# Refining a minibinder against ribonuclease H

The target is a ribonuclease H from Eubacteriales, a member of the enzyme family that cleaves the RNA strand of RNA–DNA hybrids. Its binding site spans helices, strands and loops, and includes aromatic, aliphatic, acidic and basic side chains.

Target sequence: MAKKKIYAVRKGHKTGLFYTWDECKKAVHGYSGAEYKGFLTKEEAEAFLNIGAAKTTTNKNSSTTTSVDSTALTTSTSDRLVVYVDGSFDVSIQKYSFGCVILLEDGRIIERSGNGEEPELLAIRNVAGEMHGAMYAVQWAFENGYFSVVIHYDYEGIEKWATGVWSAKNPHTKKYAAFMKRMQEKIEVIFQKVKAHSGDFYNERVDKLAKKALVEGHGIPDVDVYREKNRK

Starting binder, 85 residues: SEEELKEVLEAAKEYSGNPEAFLDLLDDWIDDAEEDGDSDLEQFAQLFKFFIRRNEDVDPIEVFLDLMKVFYPDDYEEFKKEAEQ

Here is the predicted structure of the unmutated complex.
């Protein structure tokens, strides 16, 4: 007989305690930035909820409960930048890469890319590039005066590490989580997971950009994590 | 658990030419880890699935060992020996 668990949802469509996985899944499924965990005792589950009780402050990125036009997340404005990010990896050359496709309001597209070979980052392969692409996108949006950025991403951890749903255990994912947590205090970050095999035009474009960068790219551009003291 | 990690390693050895069967196994793992709230195991399994799905030429055993270094470093040397049998 499976162990009975009590599920605590701090952030979701519904919050509180749930006594079956099915109920918890309904409460968190499809909710960006969901925070939940299963526990063997009610006391632990309630402690988890109490830790998050003050999280209802002025953070405007949790306003996603308002249904918005789907084009609002795929079309940039003067206030909100839309970006697609991806990473790539080639074991034969021991390199990873990132790609970042930035859509401007006037229809221009800015492409940024690079490659790296730091041994510790190679262990997480193309996720290394996707993390860097996300950090680059946020920094670029902030430095160019945007109030929010929509990041279209593929790997689950891009959002879950940034929102704290997943604990970062690796030094590089810790740096990513710390950077994204700091930046979310300065600019609204909206995470939009792309569907696998959806044929999304810009997701395909950034995928090609990242693959090309494995051989044609130059180093990894600076972000706050690596250049904090030179920040403007 | 160590037993679950050994099962995944054995599956990786057996299914190295059959990525879809291995992805189904990983999906079961992800579901179990998500239900348990086991962030480390969920991250391990989700990352593994992501690497296999994004790159047809990836060696599942190499992926397994790389992820062991990141998530379960204390067990890495034991599993490396087992993978090299």
């Amino acid at each position: 007989m499976a162990k009975k668990k009590i599920y605590a949802v701090r952030k979701g469509h519904k919050t509180g305690l749930f006594y079956t996985w099915d109920e918890c899944k309904k409460a968190v499924h499809g909710y960006s930035g969901a925070e939940y965990k299963g526990f063997l005792t009610k006391e632990e589950a309630e402690a988890f909820l109490n830790i998050g009780a003050a999280k209802t402050t002025t953070n405007k990125n949790s306003s996603t409960t308002t249904s918005v036009d789907s084009t609002a997340l795929t079309t940039s404005t003067s206030d909100r930048l839309v970006v697609y990010v991806d990473g790539s990896f080639d074991v034969s050359i021991q390199k990873y890469s990132f790609g970042c496709v930035i859509l401007l309001e006037d229809g221009r597209i800015i492409e940024r890319s690079g490659n790296g070979e730091e041994p510790e980052l190679l262990a997480i392969r193309n996720v290394a590039g996707e993390m860097h692409g996300a950090m680059y996108a946020v920094q670029w949006a902030f430095e160019n005066g945007y109030f929010s950025v929509v990041i279209h991403y593929d790997y689950e951890g891009i959002e879950k590490w940034a929102t704290g749903v997943w604990s970062a255990k690796n030094p590089h994912t810790k740096k990513y989580a710390a950077f994204m947590k700091r930046m979310q205090e300065k600019i609204e970050v909206i995470f939009q997971k792309v569907k696998a095999h959806s044929g999304d035009f810009y997701n395909e474009r950034v995928d090609k950009l990242a693959k090309k960068a494995l051989v044609e790219g130059h180093g990894i551009p600076d972000v706050d994590v690596y250049r904090e003291k030179n920040r403007k | 658990s160590e037993e679950e990690l050994k099962e995944v390693l054995e599956a990786a050895k057996e299914y190295s030419g059959n990525p879809e069967a291995f992805l189904d196994l990983l999906d079961d793992w992800i579901d179990d880890a998500e239900e348990d709230g086991d962030s480390d195991l969920e991250q391990f399994a989700q990352l593994f699935k992501f690497f296999i799905r994004r790159n047809e030429d990836v060696d599942p055993i190499e992926v397994f060992l790389d992820l062991m270094k990141v998530f379960y470093p204390d067990d890495y040397e034991e599993f490396k020996k087992e993978a090299e049998q």

All structures and binding outcomes here are computed rather than measured, and they may be mistaken.

The binder's third helix makes most of the initial contacts, running from the target's Trp161 and Trp166, past Tyr155 and Val127, to the acidic Asp86, Asp154 and Asp207. Every substitution is in the binder, and each round builds on the best design so far.

## Gln43Leu and Asp66Glu

Gln43Leu with Asp66Glu versus the starting design: a large predicted advantage to the starting design. Binder Gln43 lies against the target's Trp161 and Trp166, hydrogen-bonding to Trp161 and the Ser167 backbone. Binder Asp66, in the fourth helix, forms a salt bridge with target Arg125.

Leucine cannot make those side-chain hydrogen bonds, and glutamate moves the charge farther out. The variant cannot be placed reliably on the target, so the cause stays uncertain. Both substitutions are dropped.

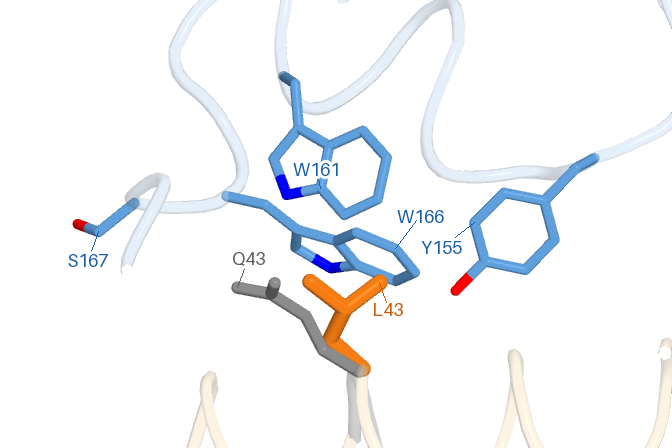
Gln43Leu near target Tyr155, Trp161, Trp166 and Ser167, with the old side chain gray, the new one orange and target residues blue. Throughout, dashed lines are the polar contacts of just the one model drawn; the description keeps to bonds found in a majority of the models.

## Glu35Asp and Gln43Ile

For Glu35Asp with Gln43Ile, the predicted result is a loss of binding. Binder Glu35, in the second helix, rests on target Trp21, and aspartate has less reach. Isoleucine, like leucine, removes the amide at position 43. Again no dependable pose emerges and neither change is kept. The lost amide is a common thread, though not a proven cause.

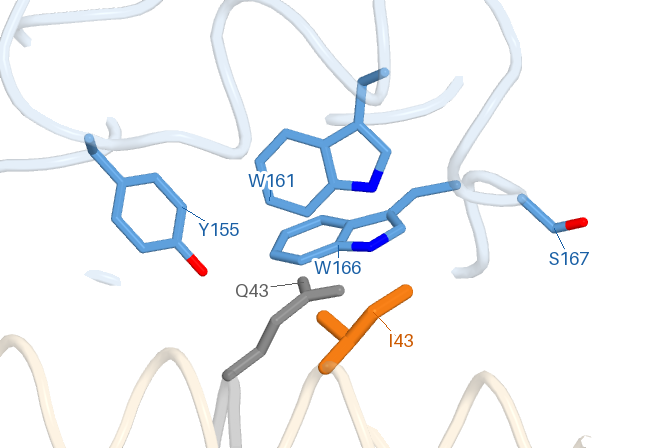
Gln43Ile beside target Tyr155, Trp161, Trp166 and Ser167.

## Gln46Ser

The Gln46Ser variant shows much better predicted binding. Binder Gln46, in the third helix, only leans on target Trp166. Serine keeps that contact, adds packing against Tyr155, and hydrogen-bonds to Tyr155 and Glu156. A short side chain seems to suit this space, placing its hydroxyl within reach of polar partners. This becomes the best design so far.

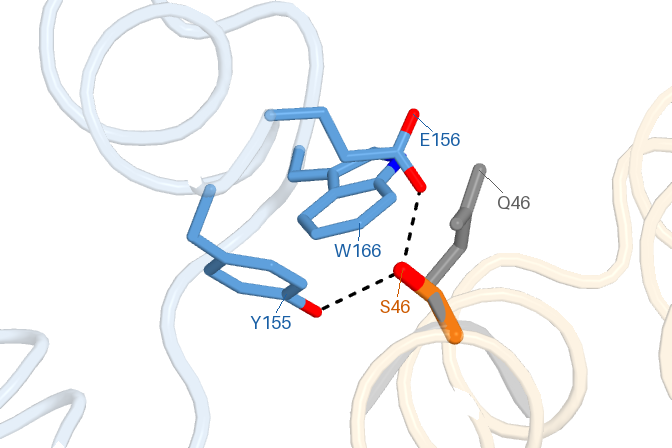
Gln46Ser with target Tyr155, Glu156 and Trp166.

## Gln43Asp and Phe50Ile

Gln43Asp with Phe50Ile versus the best design so far: the variant is at a large predicted disadvantage. Binder Asp43 still bonds to target Trp161 and gains bonds to Tyr155, but loses the Ser167 backbone. Binder Phe50 covers target Val127, Asp154 and Tyr155, whereas isoleucine reaches only Tyr155.

Binder Ser46 also loses both hydrogen bonds and its contact with target Trp166. That disruption, or a charge placed among aromatic rings, may outweigh the new bonds. The pair is discarded.

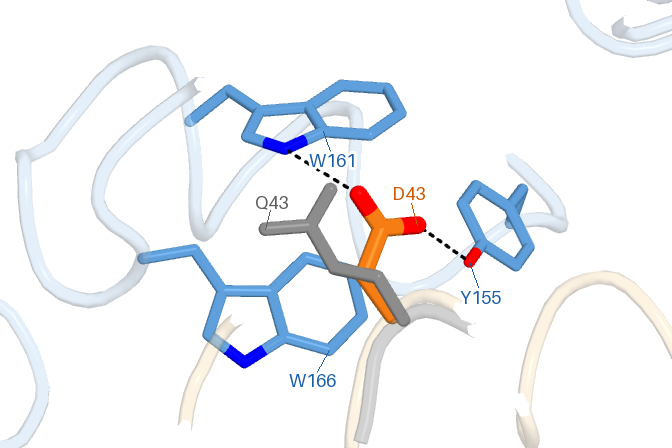
Gln43Asp among target Tyr155, Trp161 and Trp166.

## Glu35Met and Phe50Gln

With Glu35Met and Phe50Gln, the computed result is a gain in binding. Binder Glu35 has no stable contact at this stage, and methionine merely brushes target Tyr7 and Gly38. Binder Gln50 gives up some of phenylalanine's packing but stays on target Tyr155 and hydrogen-bonds to Asp154. Binder Arg54 also settles against target Asn126.

An amide beside a carboxylate plausibly explains the gain, although the two effects cannot be separated. Both substitutions are carried forward.

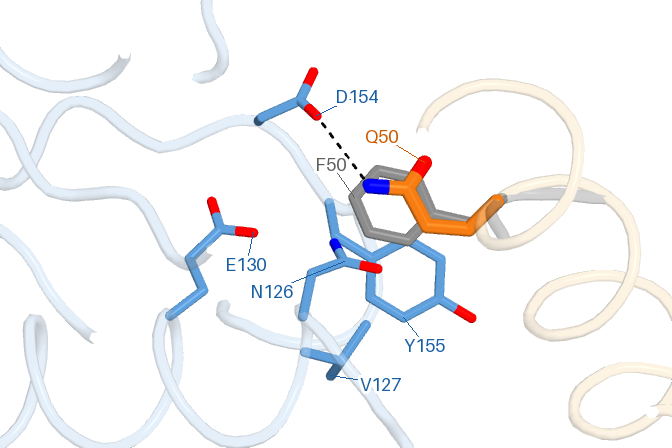
Phe50Gln near target Asn126, Val127, Glu130, Asp154 and Tyr155.

## Phe71Met

The Phe71Met variant shows essentially unchanged predicted binding. Binder Phe71, in the fourth helix, touches target Lys169, while methionine finds no lasting partner. That contact apparently contributes little. Phe71 stays.

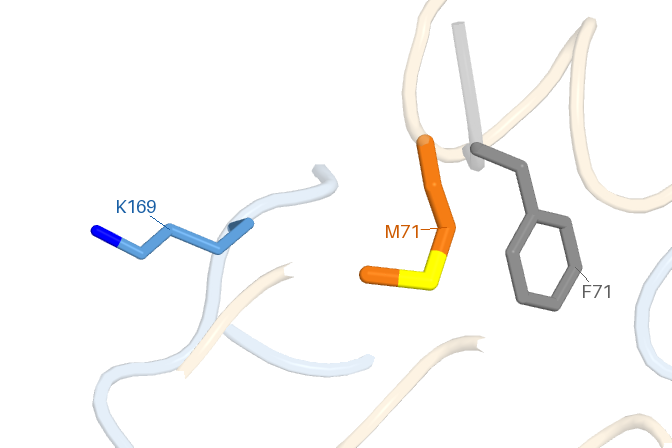
Phe71Met beside target Lys169.

## Leu47Trp

Leu47Trp versus the best design so far: predicted binding strongly favors leucine. Binder Leu47, midway along the third helix, sits on target Val127 and Tyr155, with a backbone hydrogen bond to Tyr155. Tryptophan reaches Ile124, Trp161 and Thr173 and adds a bond to Tyr155, but leaves Val127.

Binder Glu42 loses its bond to target Trp166, and binder Arg54 its contact with target Asn126. The rigid, bulky ring probably disturbs the fit despite touching more residues. It is not kept.

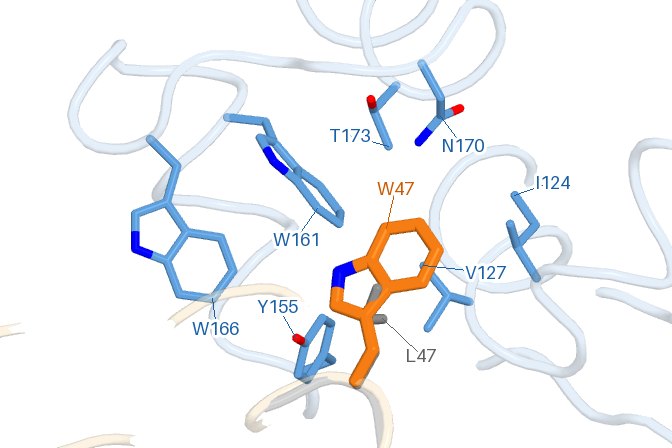
Leu47Trp amid target Ile124, Val127, Tyr155, Trp161 and Thr173.

## Gln50Arg and Phe51Ile

For Gln50Arg with Phe51Ile, the modelled result is a loss of binding. Binder Arg50 replaces glutamine's hydrogen bond with salt bridges to target Asp86, Glu130 and Asp154. Binder Ile51 lies on target Ile124 and Arg125, as phenylalanine does.

The extra bridges look attractive, but binder Arg54 gives up target Asp154 and picks up Glu130. The two arginines may be competing for one acidic patch. The pair is set aside.

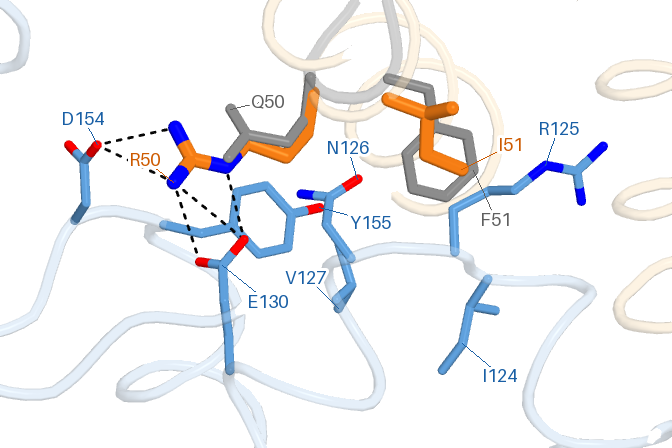
Gln50Arg and Phe51Ile with target Ile124, Arg125, Glu130, Asp154 and Tyr155.

## Ser39Glu and Arg54Lys

The Ser39Glu, Arg54Lys variant shows about the same predicted binding. Binder Ser39, early in the third helix, only grazes the target, whereas glutamate bridges to target Lys37 and Lys169 and hydrogen-bonds to Ser167. Binder Lys54 keeps arginine's bridges to target Asp86 and Asp207, but loses Asp154 and the bond to the Gly87 backbone. Gains and losses may cancel, and neither change is adopted.

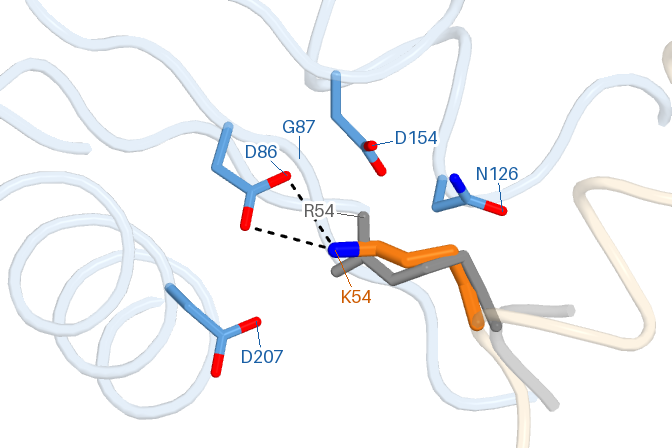
Arg54Lys near target Asp86, Gly87, Asn126, Asp154 and Asp207.

## Asp36Glu and Phe51Ile

Asp36Glu with Phe51Ile versus the best design so far: a predicted tie. Binder Asp36, in the second helix, pairs with target Lys5, and glutamate loses that bridge. Binder Ile51 again holds target Ile124 and Arg125. The pose shifts, adding contacts that include a bond from binder Asn55 to target Asn126.

Neither change is kept. Still, Ile51 appears tolerated, which points toward Arg50 as the earlier liability.

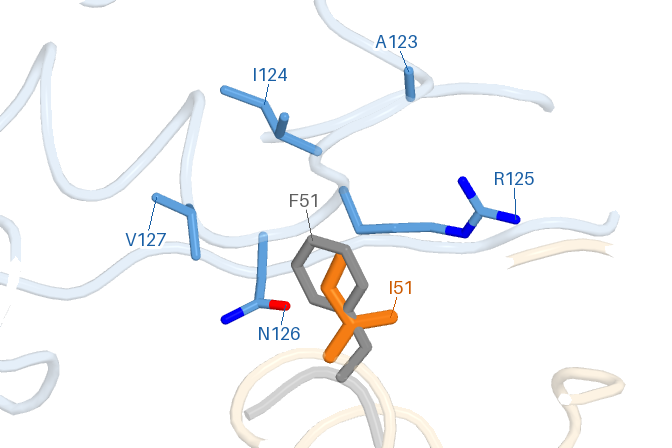
Phe51Ile against target Ala123, Ile124, Arg125, Asn126 and Val127.

## Glu42Asp and Val70Ser

With Glu42Asp and Val70Ser, the predicted result is weaker binding. Binder Asp42 preserves glutamate's packing and hydrogen bond with target Trp166 but loses the salt bridge to Lys160. In the fourth helix, binder Val70 rests on target Asn170, which serine scarcely reaches. Either shortening could be responsible, and both are dropped.

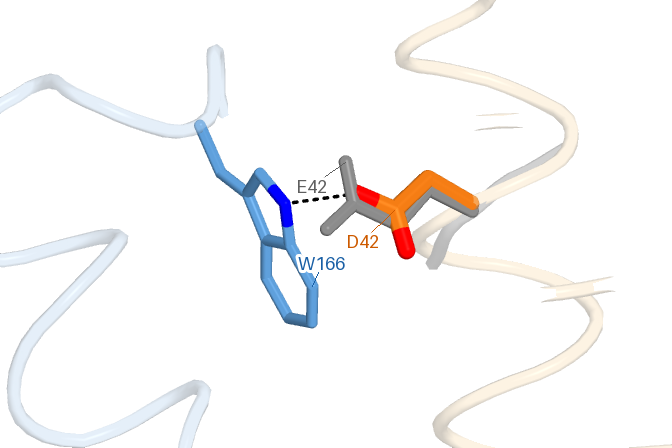
Glu42Asp beside target Trp166.

## Glu62Lys

The Glu62Lys variant shows no clear change in predicted binding. Both side chains, in the binder's fourth helix, make only glancing contact with target Arg125, which probably explains why reversing the charge matters so little. Glu62 stays.

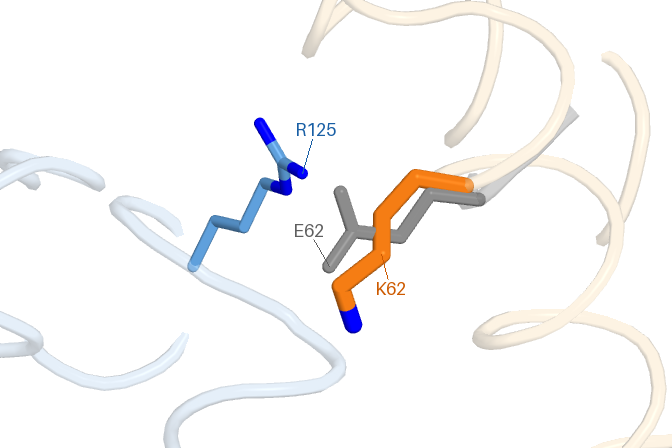
Glu62Lys near target Arg125.

## Leu47Met and Phe51Ile

Leu47Met with Phe51Ile versus the best design so far: predicted advantage to the variant. Binder Met47 keeps target Val127 and the backbone bond to Tyr155, while trading packing on Tyr155 for Ile124 and Trp161. Binder Ile51 keeps phenylalanine's partners. Binder Leu67 and Val70 now meet target Ile124, and binder Asn55 bonds to target Asn126, though binder Asp40 and Arg54 shed some contacts.

Flexible methionine may fill this hydrophobic space without tryptophan's bulk, but it is never tested alone. Both substitutions are carried forward.

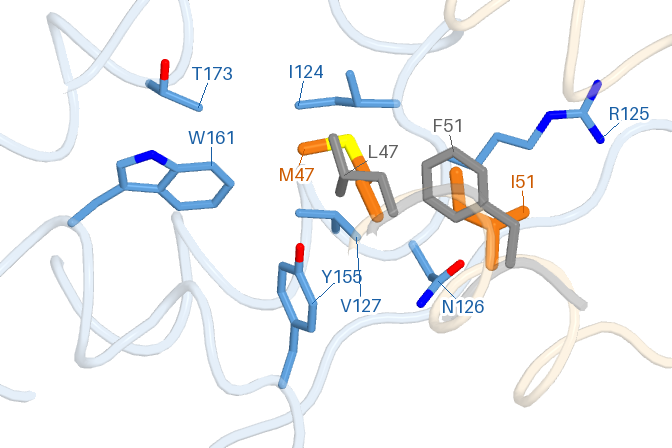
Leu47Met and Phe51Ile with target Ile124, Arg125, Val127, Tyr155 and Trp161.

## Gln50Phe and Arg54Gln

For Gln50Phe with Arg54Gln, the computed result is a loss of binding. Binder Phe50 packs well but gives up the hydrogen bond to target Asp154. Binder Gln54 offers a hydrogen bond to Asp154 in place of arginine's bridges to Asp86, Asp154 and Asp207. Leaving these acids without a positive partner is a likely cost, though the reversal at position 50 may contribute. Neither is kept.

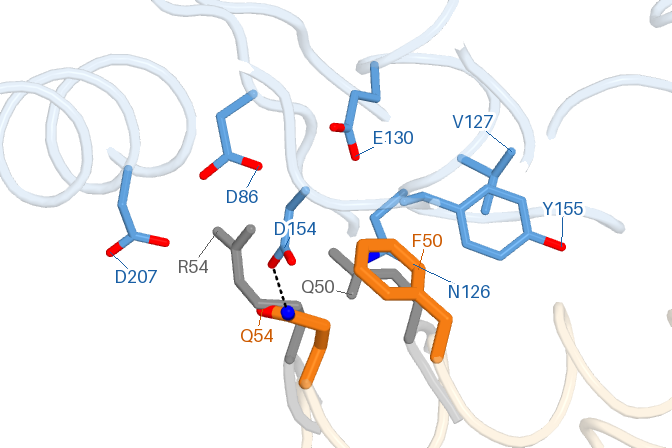
Gln50Phe and Arg54Gln near target Asp86, Val127, Asp154, Tyr155 and Asp207.

## Ser39Glu and Arg54Lys with Met47 and Ile51 present

In this background, the Ser39Glu, Arg54Lys variant shows roughly unchanged predicted binding. Binder Glu39 turns serine's faint contact with target Lys169 into a salt bridge and bonds to Ser167. Binder Lys54 holds target Asp86 and Asp207 but again misses Asp154. The trade appears even, so Ser39 and Arg54 remain.

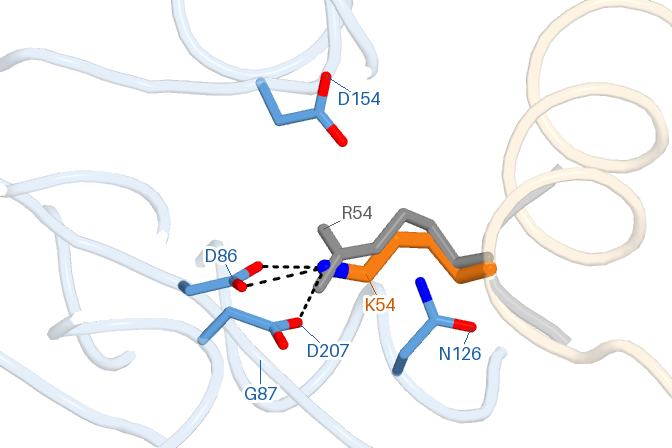
Arg54Lys with target Asp86, Gly87, Asn126, Asp154 and Asp207.

## What this target wants from a binder

The best design overall carries Glu35Met, Gln46Ser, Leu47Met, Phe50Gln and Phe51Ile. It is predicted to bind far better than the start, with a confidently modelled interface.

Final binder: SEEELKEVLEAAKEYSGNPEAFLDLLDDWIDDAEMDGDSDLEQFASMFKQIIRRNEDVDPIEVFLDLMKVFYPDDYEEFKKEAEQ

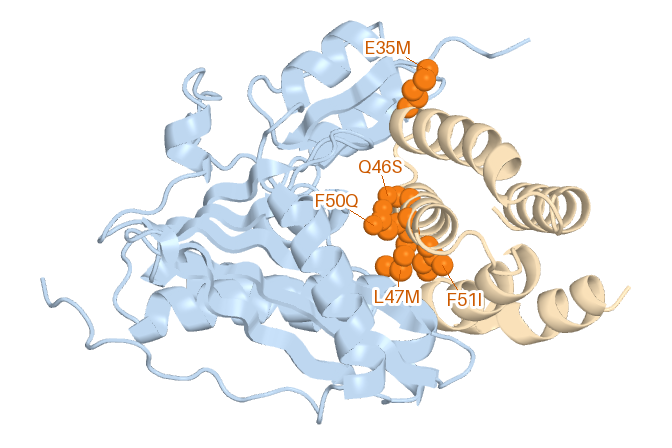
The final complex, with the target pale blue, the binder pale orange and side chains that differ from the start as orange spheres.

The predictions favor an interface built on the binder's third helix. Against the target's Trp161, Trp166, Tyr155 and Glu156, they favor hydrogen-bonding side chains: Glu42, Gln43 and especially the small Ser46, the only gain traced to a single substitution.

In the middle, they favor moderately sized hydrophobic residues, Met47 and Ile51, around target Ile124 and Val127. At the acidic end, they favor neutral Gln50 beside target Asp154 and a positive charge at binder position 54. The binder's fourth helix adds support, with Asp66 pairing with target Arg125, and Leu67 and Val70 covering target Ile124.

The predictions argue against tryptophan at binder position 47. More tentatively, because these changes come in pairs, they disfavor replacing Gln43, putting arginine at 50, neutralizing 54, or shortening 42 and 70 together. Extra contacts are no guarantee of a predicted gain, particularly when they displace existing ones.